Designing a Minibinder Against a Flavodoxin-like Protein

A surface that mixes exposed hydrophobic side chains with many arginines poses a double problem: a binder must cover the nonpolar patches without stranding the charges beside them. Such a site, built from helices and loops, was presented by a flavodoxin-like domain-containing protein from Actinomycetes. All structures and outcomes described here were computed by a prediction model, and none was measured experimentally.

The target sequence was: MEPSHRRTERCLVAHESLFGNTRLVAEAVAAGIEESGIDTRVADVRDPRTGHPGPGTDLVVLAAPTHAFSLSRPDSRSDALRRGATGTPERGLREWLCRWLEEGGPTRPCVAVLDTRVTRVRRLPGASGRIARLLRAQGYRVLDEPTTFLVRDVEGPLVDGEVERAREWGHRLAEELTPAGAGPAGTRT

The starting 64-residue binder was: MNYKGLSAKEKIDLEEDENDFKLLEAYYKLSGEAEKVKKMTPEEIRKEVKKLNPDIEKKLEEAN

A model of the two together, with the target as the first chain:
């Protein structure tokens, strides 16, 4: 008899990571959310066992690298694999999001979106802005602004301080999910 | 942007096509050639963006 000691996850951080940098950011964001008291799972969207968000999920964080101003495509993932990335050309956040939007139930969690990109293009459009725009148009509540975390080169590493910035962003997302308007935050004993 | 009647895949593709168009149009405006993009299909635009990168990234970043 296995007890269901695993608490209902309220947040899913769904990520695509070809060289590991986006996974590190996703894990740091999840740590920030978890530290704020929200049970959080990190899931690789390329794992065929990763499903849709469960019915108890209040927040989905989407995390992906920017490829040519957008989400990766099969051909750009193939190029990355030739350079030593992990994964498969067929699976990425684009495909997972498509399946979620078509096949997910009526549950409509809040969403937040991040991308990773190289520093030399930090001011250009990227994947997070595009996804956030689409999800807003579909009626999802998008928490905070779509946010970019920087890598020094295509294969990494992350720019110094980005892991801590991602953790802090996680704290902010948790605050938006449980607004302070519910009363002073535990000022009582 | 009009998502009416589109599948999830088509909605994602439409967003991507609009992004590609805006990027290529901005790039060609730098050289006075923006009219080129108005005659192109979404597939032609995507191929052109791929072909011209990384120069698109360089030139648009410099213009910002």
């Amino acid at each position: 008899m296995e007890p269901s000691h695993r608490r209902t996850e309220r947040c899913l951080v769904a990520h695509e990571s070809l060289f590991g940098n986006t996974r590190l950011v996703a894990e740091a964001v999840a740590a920030g959310i978890e530290e704020s008291g929200i049970d959080t799972r990190v899931a690789d969207v390329r794992d065929p066992r990763t499903g849709h968000p469960g019915p108890g999920t209040d927040l989905v964080v989407l995390a992906a690298p920017t490829h040519a101003f957008s989400l990766s495509r099969p051909d750009s993932r193939s190029d990355a694999l030739r350079r030593g990335a992990t994964g498969t050309p067929e699976r990425g956040l684009r495909e997972w999001l498509c399946r979620w939007l078509e096949e997910g139930g009526p549950t409509r969690p809040c969403v937040a979106v991040l991308d990773t990109r190289v520093t030399r293009v930090r001011r250009l459009p990227g994947a997070s802005g595009r996804i956030a725009r689409l999800l807003r148009a579909q009626g999802y509540r998008v928490l905070d602004e779509p946010t970019t975390f920087l890598v020094r080169d295509v294969e990494g590493p992350l720019v110094d301080g980005e892991v801590e910035r991602a953790r802090e962003w996680g704290h902010r997302l948790a605050e938006e999910l449980t607004p302070a308007g519910a009363g002073p935050a535990g000022t009582r004993t | 942007m009009n998502y009416k009647g589109l599948s999830a895949k088509e909605k994602i593709d439409l967003e991507e096509d609009e992004n590609d168009f805006k990027l290529l149009e901005a790039y060609y405006k730098l050289s006075g050639e923006a009219e080129k993009v108005k005659k192109m299909t979404p597939e032609e635009i995507r191929k052109e963006v791929k072909k011209l990168n990384p120069d698109i990234e360089k030139k648009l970043e410099e213009a910002n």

The binder met the target mainly through its first and third helices. Each round mutated the template, meaning the best design so far, and was judged against it.

Round 1 combined Y3I and E57K. The binder's loop residue Y3 had rested on target L134 and A137, while E57, in helix 3, lay against target F69, V121 and L124. The variant ranked far lower, and the model could not place it reliably. Lysine may have been repelled by nearby target arginines, but the loss of the tyrosine ring could also have contributed.

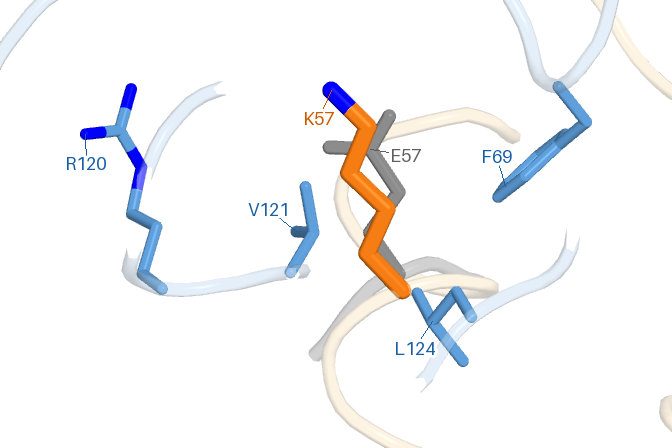
E57K is shown with target F69, R120, V121 and L124, with the old side chain gray, the new one orange and target residues blue. Throughout, dashed lines are the polar contacts of just the one model drawn; the discussion ignores those that don't recur across predictions.

Round 2 paired D13H, at a helix 1 position that only grazed target R94, with E57D. This variant also ranked far worse and had no dependable binding geometry. Aspartate kept the charge, so if position 57 was responsible, the length of glutamate probably mattered too.

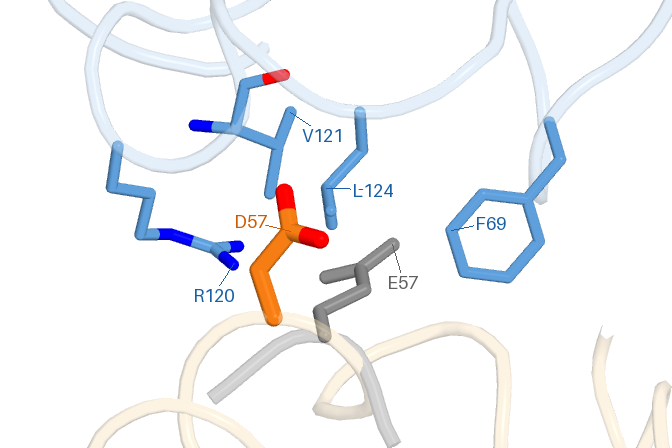
E57D, overlaid on the template's pose, is shown with target F69, R120, V121 and L124.

Round 3 introduced D13N and K22E. In helix 1, K22 had placed its positive charge close to target R130 and R133. The pair outperformed the template in silico and was carried forward. N13 remained at the fringe of target R94, whereas E22 formed a salt bridge with R130. Turning repulsion into attraction was the likelier source of the gain, although neither mutation was tested alone.

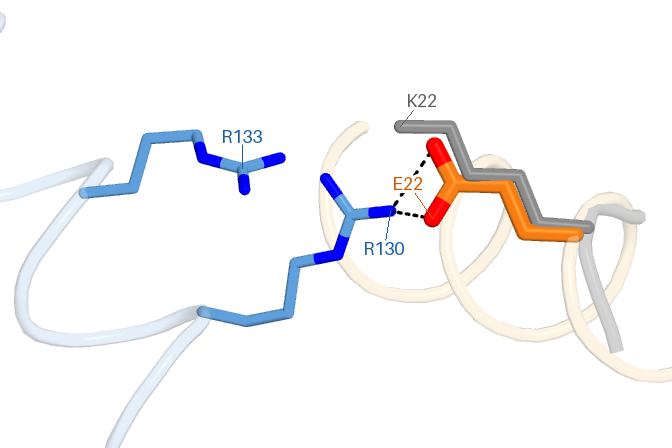
K22E is shown with target R130 and R133.

Round 4 made L23V and N53E. Binder L23 had leaned on target F69 and P125, and N53 had only brushed target A68 and F69. The design ranked higher and became the template. V23 kept contact with F69, E53 settled against A68 and F69, and binder V49 also met the ring. The smaller valine may have let the two helices fit more closely around this target loop.

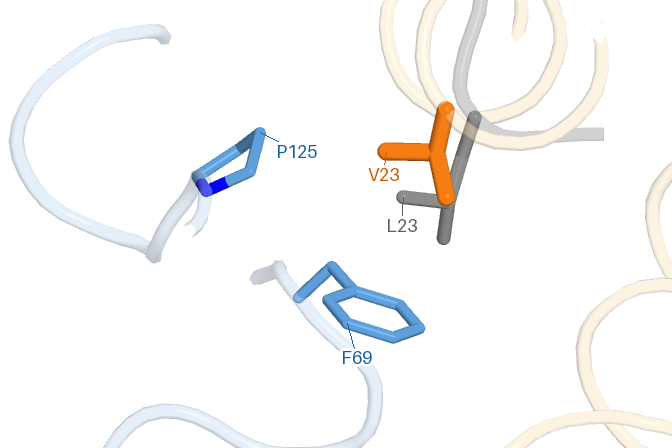
L23V is shown with target F69 and P125.

Round 5 tested E16A and I56Y. Binder E16 had formed salt bridges with target R73 and R94, and I56 had contacted target F69. The variant was predicted to bind worse. Y56 additionally reached target L124, but A16 scarcely met either arginine. Alanine plausibly gave up the charge pairing while offering nothing in return, though the bulkier tyrosine may have shared the cost.

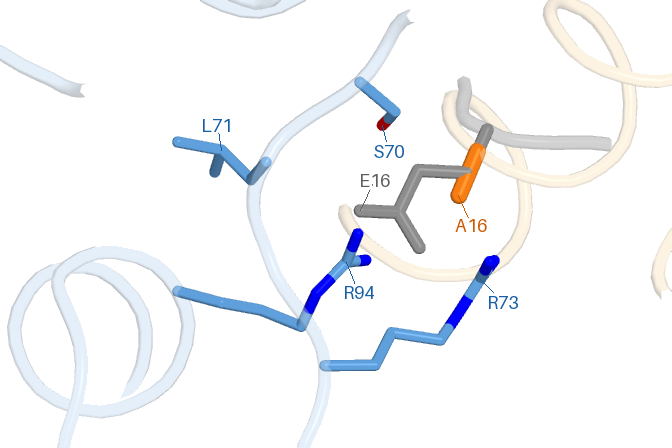
E16A is shown with target S70, L71, R73 and R94.

Round 6 changed helix 1 with A8I and I12L. A8 had sat against target C98, L101 and E102, and I12 against target L97 and C98. The result ranked lower. I8 additionally reached target Q138, while L12 exchanged the old partners for L134. The original shapes seemed to suit this nonpolar patch better.

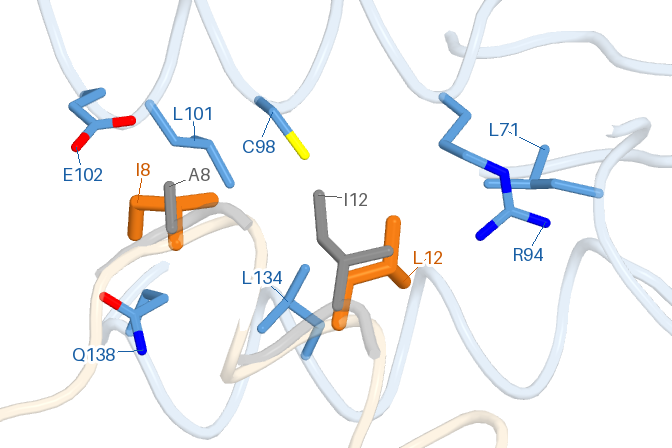
A8I and I12L are shown with target L71, R94, C98, L101, E102, L134 and Q138.

Round 7 joined K11I to N64D. Binder K11 had hydrogen-bonded to target Q138, and the terminal N64 lay at the edge of target R123 and L124. The variant underperformed by a wide margin in silico. D64 gained a salt bridge with R123, but I11 touched Q138 without a hydrogen bond, and binder Y3 left target L134. Added charge pairs apparently could not offset these losses.

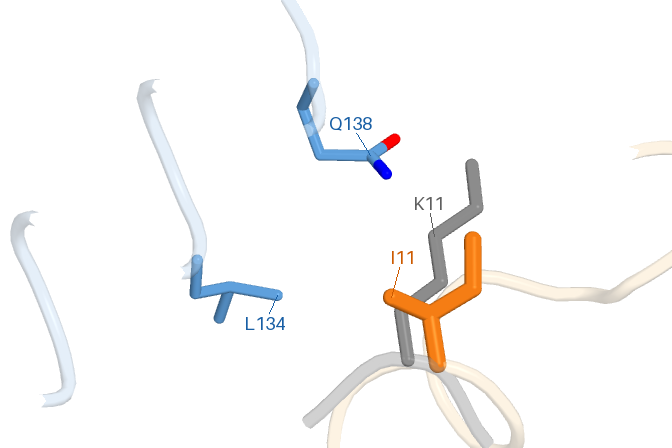
K11I is shown with target L134 and Q138.

Round 8 again replaced the partner of target Q138, this time with K11Y, and added E61Q where the binder lay against target R120 and R123. It ranked far lower. Y11 moved onto target L134 and A137, binder Y3 again lost L134, and Q61 retained only R120. The repeated pattern suggested that K11 helped position this end of the binder, although neutralizing E61 may also have hurt.

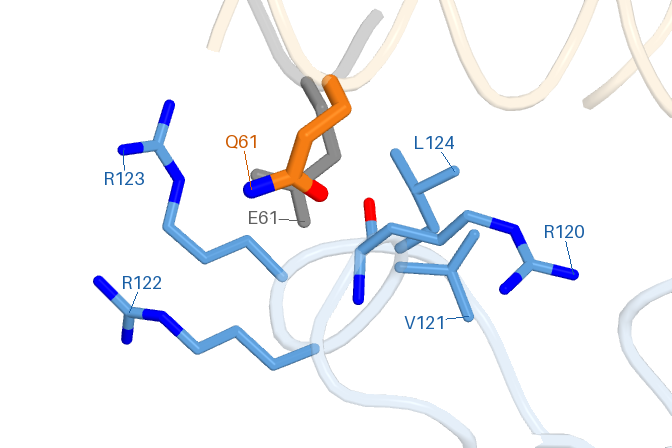
E61Q is shown with target R120, V121, R122, R123 and L124.

Round 9 brought L60Y and E61K to the end of helix 3, where L60 had contacted target L124 and E61 the neighboring arginines. The pair was predicted to be damaging. Y60 stayed on L124, but K61 found no lasting partner, as might be expected of a cation facing an arginine-rich loop.

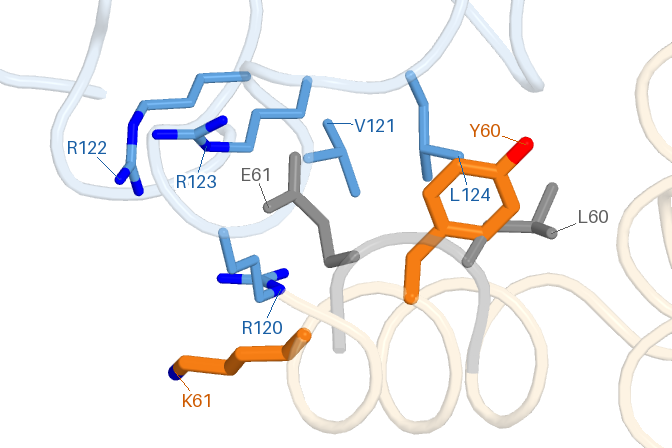
E61K and L60Y are shown with target R120, V121, R122, R123 and L124.

Round 10 applied E15H and E22I. Both glutamates had formed salt bridges with target R130, and E15 also lay along target R133 and L134. Predicted binding was far worse. H15 preserved that packing and hydrogen-bonded to the R130 backbone, while I22 hardly reached the arginine. These contacts were probably a poor substitute for negative charge.

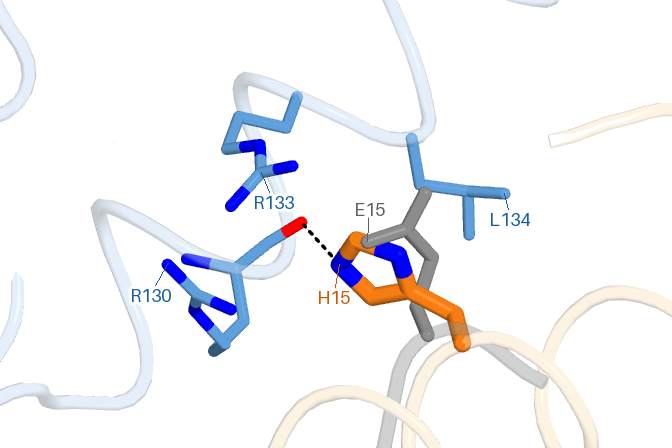
E15H is shown with target R130, R133 and L134.

Round 11 tried V23Y and E61Y, replacing a contact with target F69 and another with target R120 and R123. The design ranked worse. Y23 met target A68 and F69, and Y61 hydrogen-bonded to the R120 backbone, but the binder shifted, separating its A8 and I12 from target C98 and L97, respectively. The large rings may have been accommodated at the expense of the fit elsewhere.

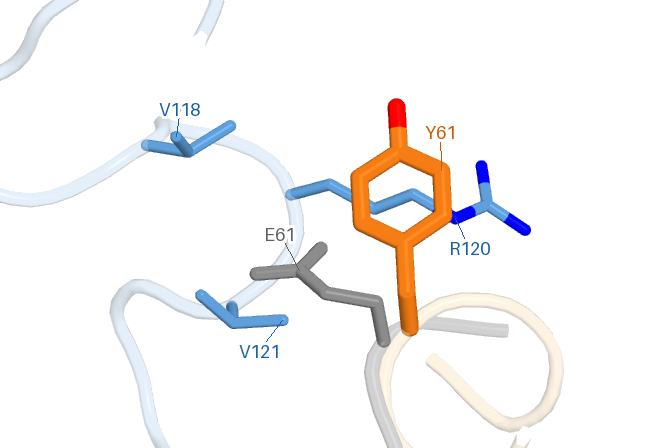
E61Y is shown with target V118, R120 and V121, with the old binder overlaid on the new pose.

Round 12 combined Y3K and E22L, at positions that had covered target L134 and A137 and paired with target R130, respectively. The variant ranked far below the template. Neither new side chain held a persistent target contact. Each was arguably mismatched, with a charge offered to a nonpolar patch and a hydrocarbon to an arginine.

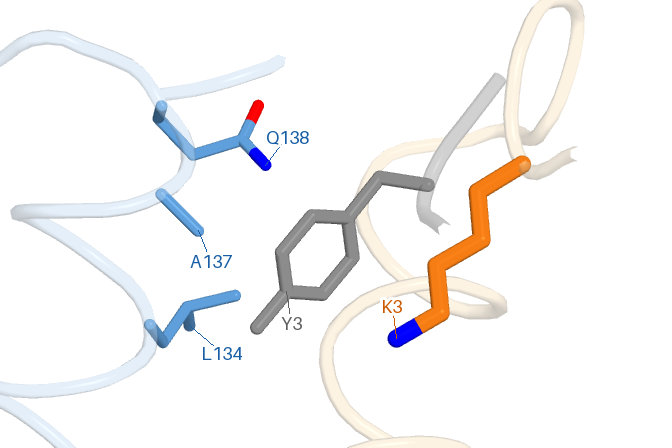
Y3K is shown with target L134, A137 and Q138.

Round 13 made the single mutation E16L, at the glutamate that had paired with target R73 and R94. It was predicted to be advantageous and was adopted, even though binder Y3 lost its contacts. L16 nestled among target L71, R94, I131 and L134, while binder D17 took over the salt bridges with R73 and R94. Leucine apparently filled a hydrophobic recess that alanine had been too small to occupy, with a neighbor satisfying the charges at the rim.

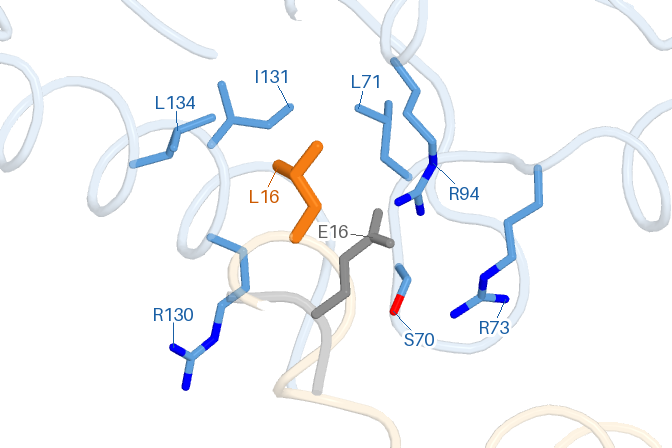
E16L is shown with target S70, L71, R73, R94, R130, I131 and L134.

Round 14 tested K50E and E57Y in helix 3. K50 had formed salt bridges with target D75 and D79, and E57 by now paired with target R120 alongside its nonpolar contacts. The variant ranked far worse. E50 disengaged, probably repelled by the aspartates, and Y57 kept the packing but lost the salt bridge. Either change could have accounted for the decline.

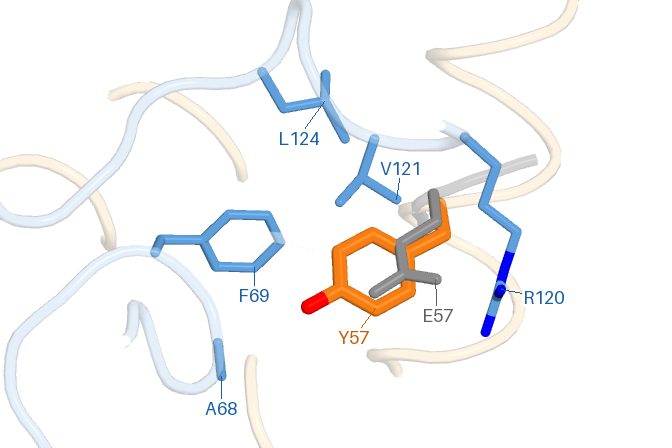
E57Y is shown with target A68, F69, R120, V121 and L124.

Round 15 paired D20L with K50Y. Binder D20 had hydrogen-bonded to target S70 and paired with target R73, while K50 engaged target D75 and D79. The design was predicted to bind better and became the template. Y50 lay on target S76 and hydrogen-bonded to D79, whereas L20 only skimmed target A68, F69 and S70. Binder Y3 regained its contacts, though L16 lost those with target R94, I131 and L134. Tyrosine may have suited the acidic patch by combining a broad surface with a hydrogen bond donor, but the contacts did not clearly explain the net gain.

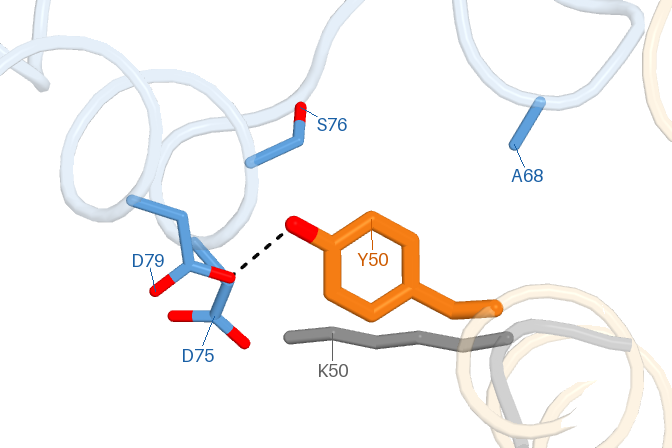
K50Y is shown with target A68, D75, S76 and D79.

Round 16 introduced K9D, at a helix 1 residue that had only grazed target C98 and E102. The mutation was predicted to be tolerated, ranking about level with the template, and was not kept. D9 remained marginal to C98, suggesting that charge mattered little at this peripheral position.

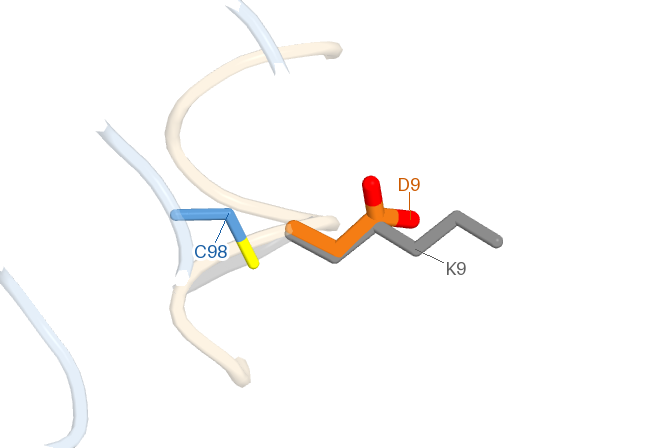
K9D is shown with target C98.

The best design was therefore that of round 15, carrying D13N, E16L, D20L, K22E, L23V, K50Y and N53E. It ranked far higher than the starting binder, and its interface was predicted with confidence.

Its sequence was: MNYKGLSAKEKINLELDENLFEVLEAYYKLSGEAEKVKKMTPEEIRKEVYKLEPDIEKKLEEAN

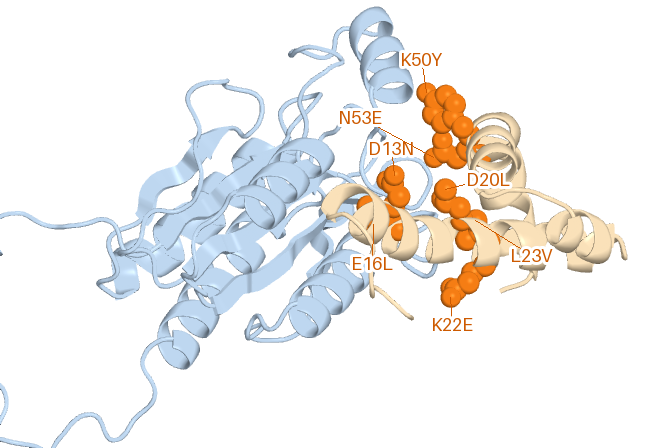
The final complex is shown with the target pale blue, the binder pale orange and side chains that differ from the start as orange spheres.

Overall, the predictions favored aliphatic side chains against the target's hydrophobic patches: binder I12 against target L97, C98, L101 and L134, L16 against L71 and A127, and V23, V49, I56 and L60 around F69, P125 and L124. They favored acids facing the target's arginines, with binder E15 at R130 and R133, E22 at R130, D17 at R73 and E57 at R120. Polar anchors completed the modelled interface, with binder K11 bonding to target Q138, N19 and E53 to the loop backbone, and Y50 to D79, while binder Y3 covered target L134 and A137.

The predictions disfavored positive charge beside the arginines, an acid facing target D75 and D79, and extra bulk at binder positions 8 and 23. Variants replacing binder Y3, K11, E15, E22, E57 or E61 all ranked lower, although these were paired mutations whose individual effects remained uncertain. The one isolated gain, E16L, suggested that a salt-bridging residue could usefully give way to a hydrophobic one when nonpolar surface was within reach and a neighbor could take over the charge pairing.